A glutamate on a helix, within hydrogen-bonding reach of the binder, stood out at this site. It belonged to our target, a GGDEF domain-containing protein from an Oscillospiraceae bacterium, and the binder was a nanobody. Every structure and every effect on binding here was computed, not measured.

The target sequence was: MEKFPAGRTEAGLSAIKRDLKEAPAEKGAYFCDYETFKSLYRTQARLLMRSGRAVAVALLWLLDAKGRALSGPAAAPVVRLLKRDILLSLRRSDTVAACGDARFIAILPLTDCRNAERAMQRIARRFEGDCGQGGIQIIYKLGPVEPLEKLNPGSACPAAYRRS

The starting nanobody was: QVQLQESGGGLVQAGGSLRLSCAASGQTSRIYTMGWFRQAPGKEREFVALIAFRLDNTYYADSVQGRFTISRDNAETTVYLQMNSLKPEDTAVYYCAASSWIVGGHPEAFDYWGQGTQVTVSS

Modelled complex:
Amino acid sequence: MEKFPAGRTEAGLSAIKRDLKEAPAEKGAYFCDYETFKSLYRTQARLLMRSGRAVAVALLWLLDAKGRALSGPAAAPVVRLLKRDILLSLRRSDTVAACGDARFIAILPLTDCRNAERAMQRIARRFEGDCGQGGIQIIYKLGPVEPLEKLNPGSACPAAYRRS
Amino acid sequence: QVQLQESGGGLVQAGGSLRLSCAASGQTSRIYTMGWFRQAPGKEREFVALIAFRLDNTYYADSVQGRFTISRDNAETTVYLQMNSLKPEDTAVYYCAASSWIVGGHPEAFDYWGQGTQVTVSS
Repeated sequence: MEKFPAGRTEAGLSAIKRDLKEAPAEKGAYFCDYETFKSLYRTQARLLMRSGRAVAVALLWLLDAKGRALSGPAAAPVVRLLKRDILLSLRRSDTVAACGDARFIAILPLTDCRNAERAMQRIARRFEGDCGQGGIQIIYKLGPVEPLEKLNPGSACPAAYRRS
Repeated sequence: QVQLQESGGGLVQAGGSLRLSCAASGQTSRIYTMGWFRQAPGKEREFVALIAFRLDNTYYADSVQGRFTISRDNAETTVYLQMNSLKPEDTAVYYCAASSWIVGGHPEAFDYWGQGTQVTVSS
């Protein structure tokens, strides 16, 4: 962790500004750890009360031909492929995290459920075309992000990241 | 918390038609997707059709495209499967399924299932 220059207010502000800049990234969505993702999700839920703008959340995961979870070293190449296909199929403003061995969660700001479904279908088609292993199945669930203060039974979707 | 009841199954001659209904009860305001699956003896459960309520999008398995139509009653949480030009290979138990999410046609994405209704197509 870099230290701020001592005793120079203008230099300190310039250092902070540089520290906050993101280097140009490759194409696709921002990938982060799940702890960071949870904070970003909560920020989006808070913002919904003020903006009224649609935000979608989606869960994507892999199963084998018998509907069992993929795990272990043999699954790693296909899980990496799914991660790549998710990131490249989403916008730079979208955020993705891993939340299980072969499971990913995404936040899609300024995206209603219709456009989110198109994005999920595009990811599934790309992955199916890229995956050479027969029988690997991609599953998704999606819905709108809910404001933090209320979860009404009539809400458009329940919490997106719960699956059993 | 959600119960699904299928009806409309039965015996029909090849080339005939049947209409299946699935009524949802309980906490139905949370349902975003309903669909139909089928299972012939000794085979895996197979996707047939689904409808996403908020989107009014419909999706069909290739094997039924053009012959089957899924629809819904907006006043009730009820979906229908109109099955035309039936073939002996359509013989199966047909299951209604529902999800609180907008999902694709994989059975693991569905949270609620009906008991099934038998459809038998004779030659």

Numbering ran sequentially along each chain, with no antibody scheme. The nanobody's CDR2 placed L55, N57 and Y59 against the target helix bearing C113, R114, Q121 and that glutamate, E117. CDR3 lay mainly along the neighboring strand, from target Q137 to G143. This design was our first lead.

We begin in CDR3 with I102→W, for which predicted affinity fell sharply. Isoleucine had rested against target C113, E117 and L142, pairing its backbone with that of L142. With tryptophan, the nanobody could not be placed reliably, perhaps because the ring was too large for the space.

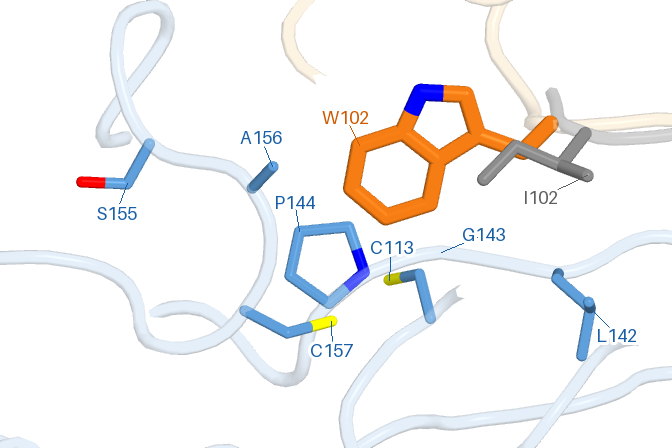
I102→W is shown near target C113, L142 and G143, with the old side chain gray, the new one orange and target residues blue. The close-ups each come from a single predicted structure, whose polar contacts are dashed; the discussion ignores those that don't recur across predictions.

In CDR2, N57→S left computed binding about level, and the lead stayed. Asparagine had hydrogen-bonded to target R114 and E117, whereas the shorter serine only grazed them. Those bonds apparently added little net benefit.

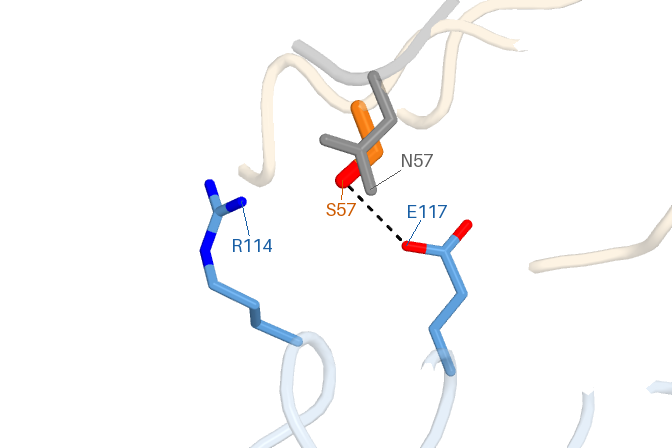
N57→S is shown with target R114 and E117.

With Y32→E in CDR1, computed binding went up, and this variant became the current lead. Neither residue held a lasting contact with the target, but binder R54 now settled against target C113 and P144, so the benefit may have been indirect.

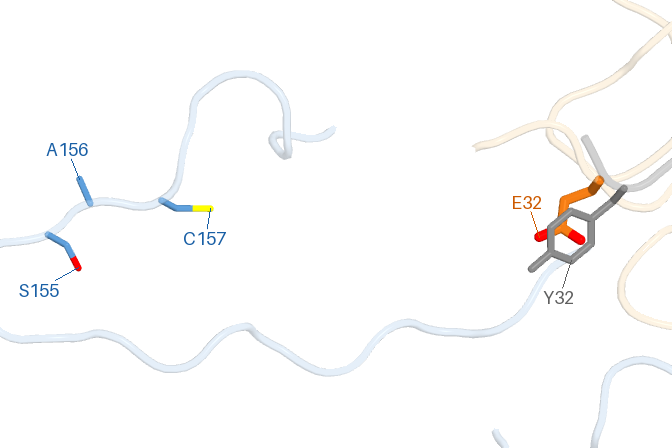
Y32→E is shown near target S155, A156 and C157.

R54→G, in CDR2, was strongly disfavored by the calculation. Arginine's long side chain can supply packing surface as well as charge, and glycine left nothing to lie against target C113 and P144.

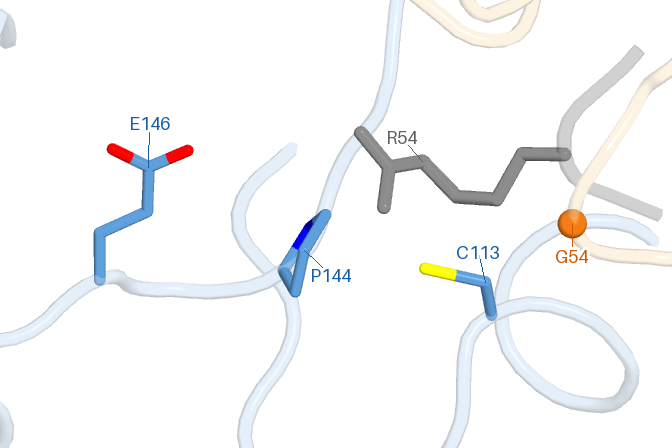
R54→G is shown with target C113, P144 and E146.

Nearby, A52→N raised predicted affinity and joined E32 in the current lead. Neither alanine nor asparagine engaged the target consistently from this CDR2 position, so the contacts did not explain the gain.

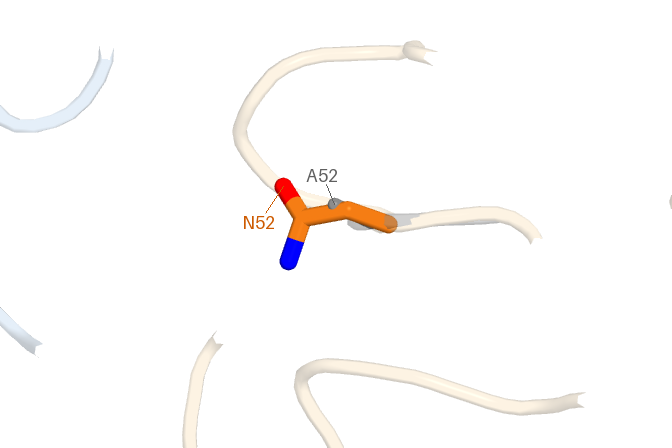
A52→N is shown with no target residue close enough to draw.

For I102→L, computed binding went down steeply. Leucine kept the packing against target C113 and L142 and the backbone bond to L142. Elsewhere, though, binder Y59 lost its packing on target E117 and its bond to Q121, and binder W101 left target G143. Moving the side chain's branch point may have shifted how both loops sat.

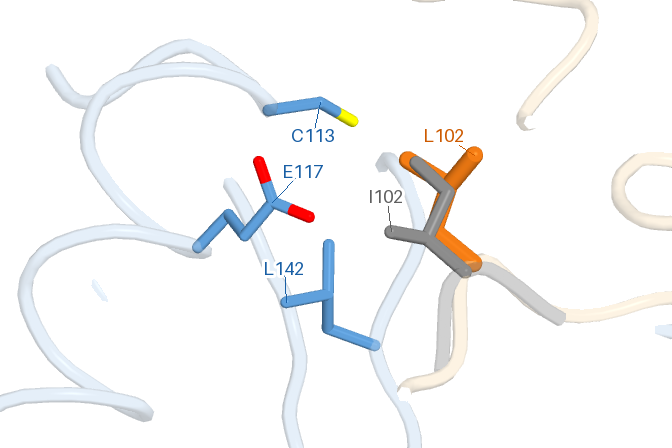
I102→L is shown with target C113, E117 and L142.

The CDR2 mutation L55→N brought a large fall in predicted affinity. Leucine had covered target C113, R114 and E117, with a backbone hydrogen bond to R114. Asparagine offered only a hydrogen bond to E117, and binder W101 lost target G143. A polar contact seemed a poor exchange for that snug fit on the helix.

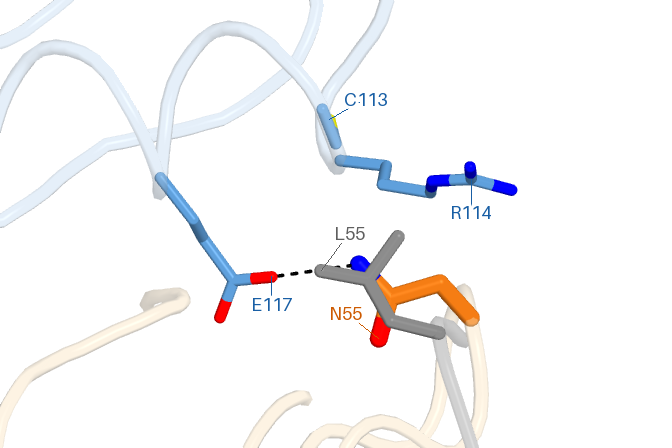
L55→N is shown with target C113, R114 and E117.

Further along CDR2, Y59→L was disfavored by the calculation. Tyrosine had leaned on target E117 and hydrogen-bonded to both E117 and Q121. Leucine, shorter and without a hydroxyl, made no stable contact, and binder W101 again came off target G143.

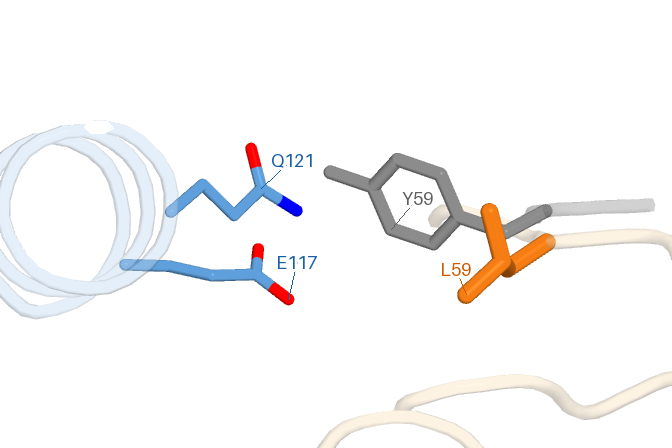
Y59→L is shown with target E117 and Q121.

Predicted affinity fell with L55→S. Serine kept the packing and backbone bond at target R114 and hydrogen-bonded to E117, but gave up leucine's packing on C113 and E117. Binder N52 and N57 now pressed against E117, while binder Y59 traded its bond to target Q121 for packing. Holding on to R114 may explain why serine cost less than asparagine.

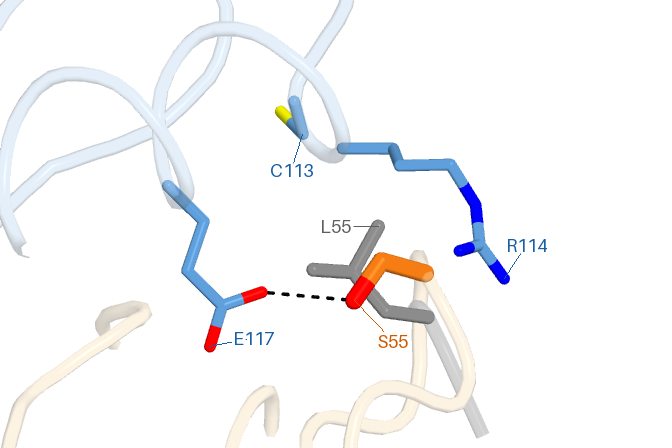
L55→S is shown with target C113, R114 and E117.

Y59→S sent computed binding down. Serine had a hydroxyl, yet kept none of tyrosine's contacts with target E117 and Q121, and binder W101 lost target G143. Together with the leucine variant, this suggested that the position needed both a polar tip and the reach of a ring.

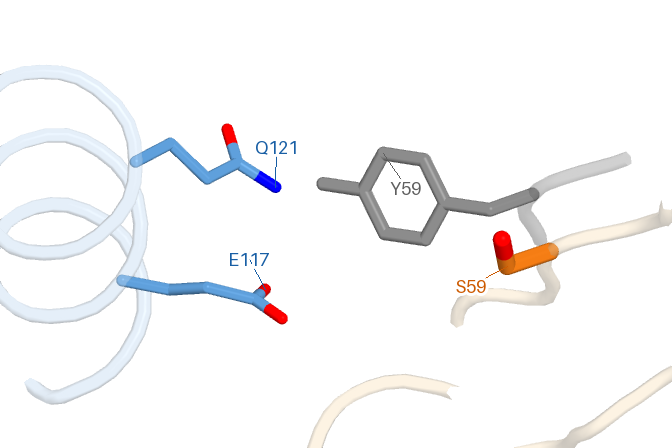
Y59→S is shown with target E117 and Q121.

R54→G came up again, now alongside N52, and predicted affinity fell far below that of the current lead. The packing against target C113 and P144 vanished as before, and this time binder Y59 also lost its bond to target Q121.

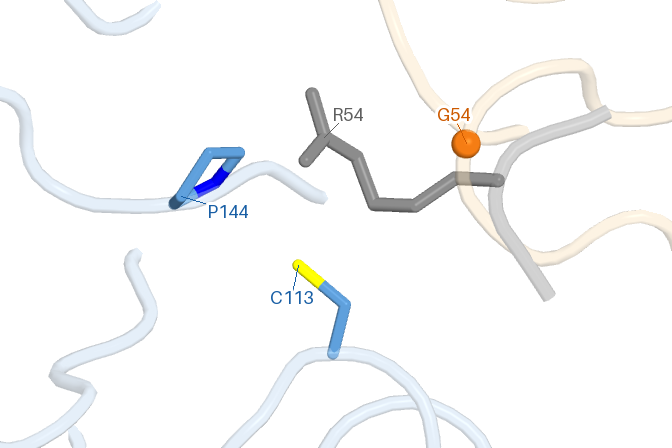
R54→G is shown with target C113 and P144.

In CDR3, D111→Y was heavily disfavored by the calculation. Aspartate had formed a salt bridge with target K141. Neutral tyrosine could not replace it and found no lasting contact of its own, which pointed to the charge pair as important.

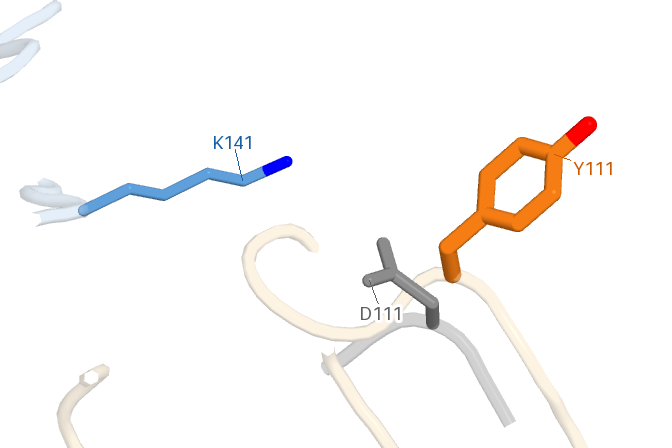
D111→Y is shown with target K141.

With L55→P, computed binding went down sharply. Proline still touched target R114, but lost the backbone bond to it and the packing on C113 and E117. Binder R54 also left C113, although binder N52 gained a hydrogen bond to E117. Proline's ring restricts the backbone and may have distorted the loop.

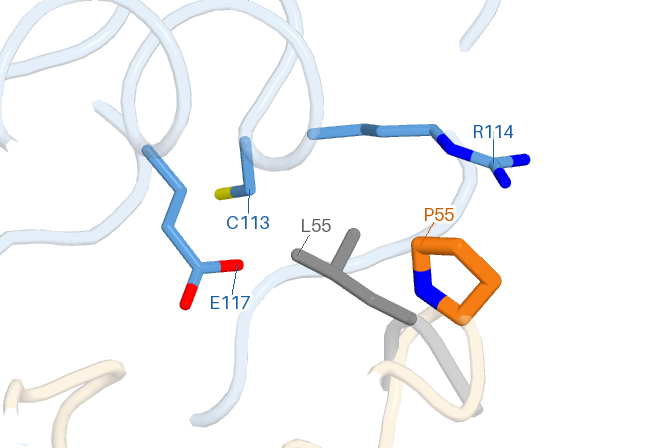
L55→P is shown with target C113, R114 and E117.

Predicted affinity rose with E108→A in CDR3, and the mutation was carried into the current lead. Glutamate had lain against target L63, while alanine only brushed target W61 and L63. Since contact became lighter, the gain plausibly came from taking a charge away from a hydrophobic patch.

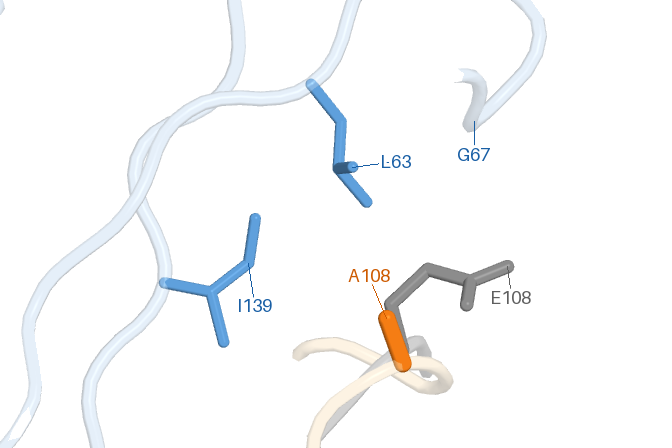
E108→A is shown with target L63, G67 and I139.

In the same loop, W101→L drove computed binding far down. Tryptophan had spanned target V57, K141, L142 and G143, whereas leucine reached only K141 and L142. Hydrophobicity alone seemed insufficient without the breadth of the indole ring.

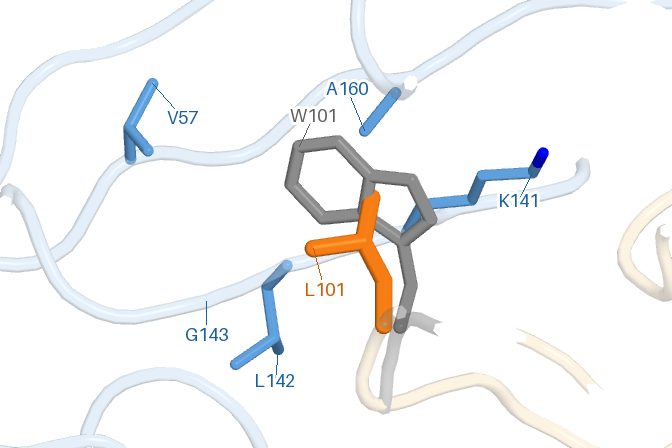
W101→L is shown with target V57, K141, L142 and G143.

Y59→L, repeated on the lead carrying A108, lowered predicted affinity again. The hydrogen bonds to target E117 and Q121 disappeared, along with the packing on E117. No contact was lost elsewhere this time, strengthening the case that tyrosine's own contacts mattered.

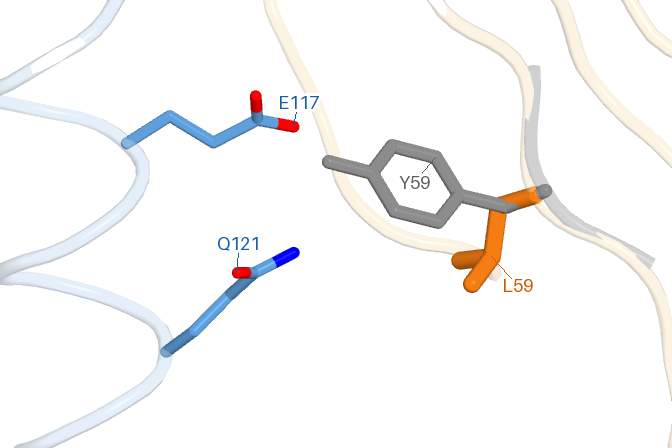
Y59→L is shown beside target E117 and Q121.

The CDR3 mutation A109→D was strongly disfavored by the calculation. Alanine had only skimmed target I139, Y140 and K141, yet with aspartate no dependable binding arrangement emerged. Despite the nearby lysine, there may have been too little room for a larger, charged group.

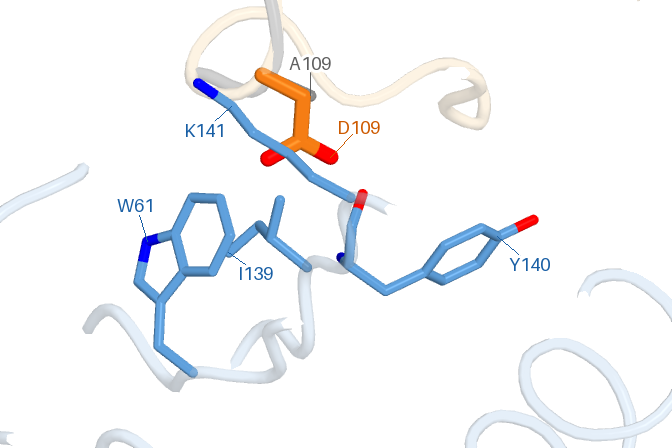
A109→D, laid onto the earlier design's pose, is shown with target W61, I139, Y140 and K141.

Back in CDR2, R54→F made predicted affinity fall steeply. Phenylalanine did not take over arginine's packing against target C113 and P144. As glycine had lost it too, the position seemed to depend on arginine's reach, flexibility or charge more than on bulk.

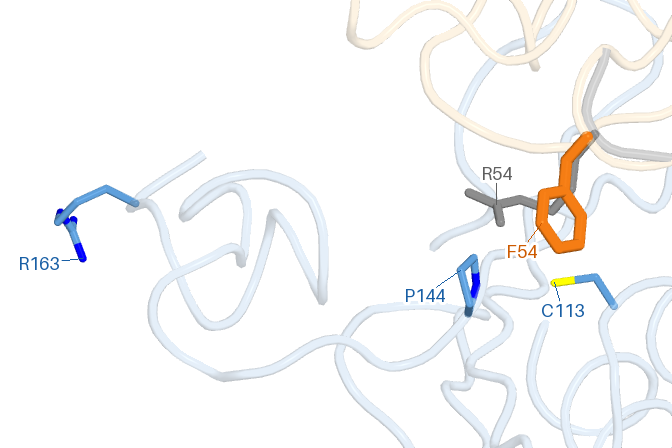
R54→F is shown with target C113, P144 and R163.

The best design overall thus carried Y32→E, A52→N and E108→A. Its predicted affinity was far above that of the start, and its interface was modelled with confidence.

Its sequence was: QVQLQESGGGLVQAGGSLRLSCAASGQTSRIETMGWFRQAPGKEREFVALINFRLDNTYYADSVQGRFTISRDNAETTVYLQMNSLKPEDTAVYYCAASSWIVGGHPAAFDYWGQGTQVTVSS

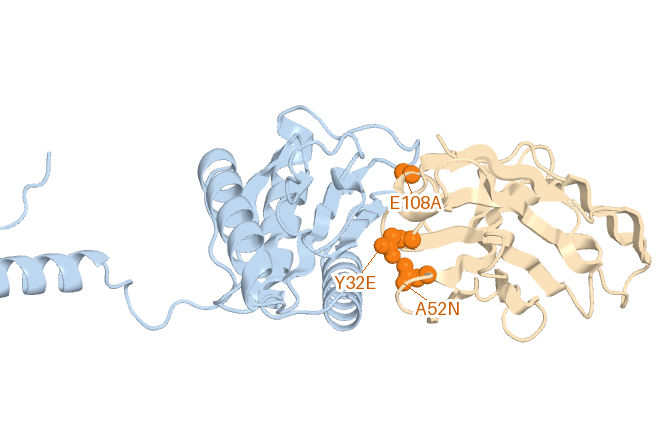
The whole final complex is shown with the target pale blue, the binder pale orange and the side chains that differ from the start as orange spheres.

So what did this target want from a binder? On the helix side, the predictions favored a long arginine at binder position 54 against target C113 and P144, a leucine at 55 with its backbone bonded to target R114, and a tyrosine at 59 reaching target E117 and Q121. Binder position 57 tolerated serine.

Along the strand, they favored a broad tryptophan at binder position 101, the particular shape of isoleucine at 102 beside target L142, and an acidic residue at 111 paired with target K141. Small, uncharged alanine suited binder positions 108 and 109. Away from direct contact, binder E32 and N52 also helped computed binding.

The calculations argued against trimming or reshaping the main packing side chains, trading the leucine for a polar residue or proline, breaking the salt bridge, and placing acidic groups at binder positions 108 and 109, beside the target's hydrophobic strand residues.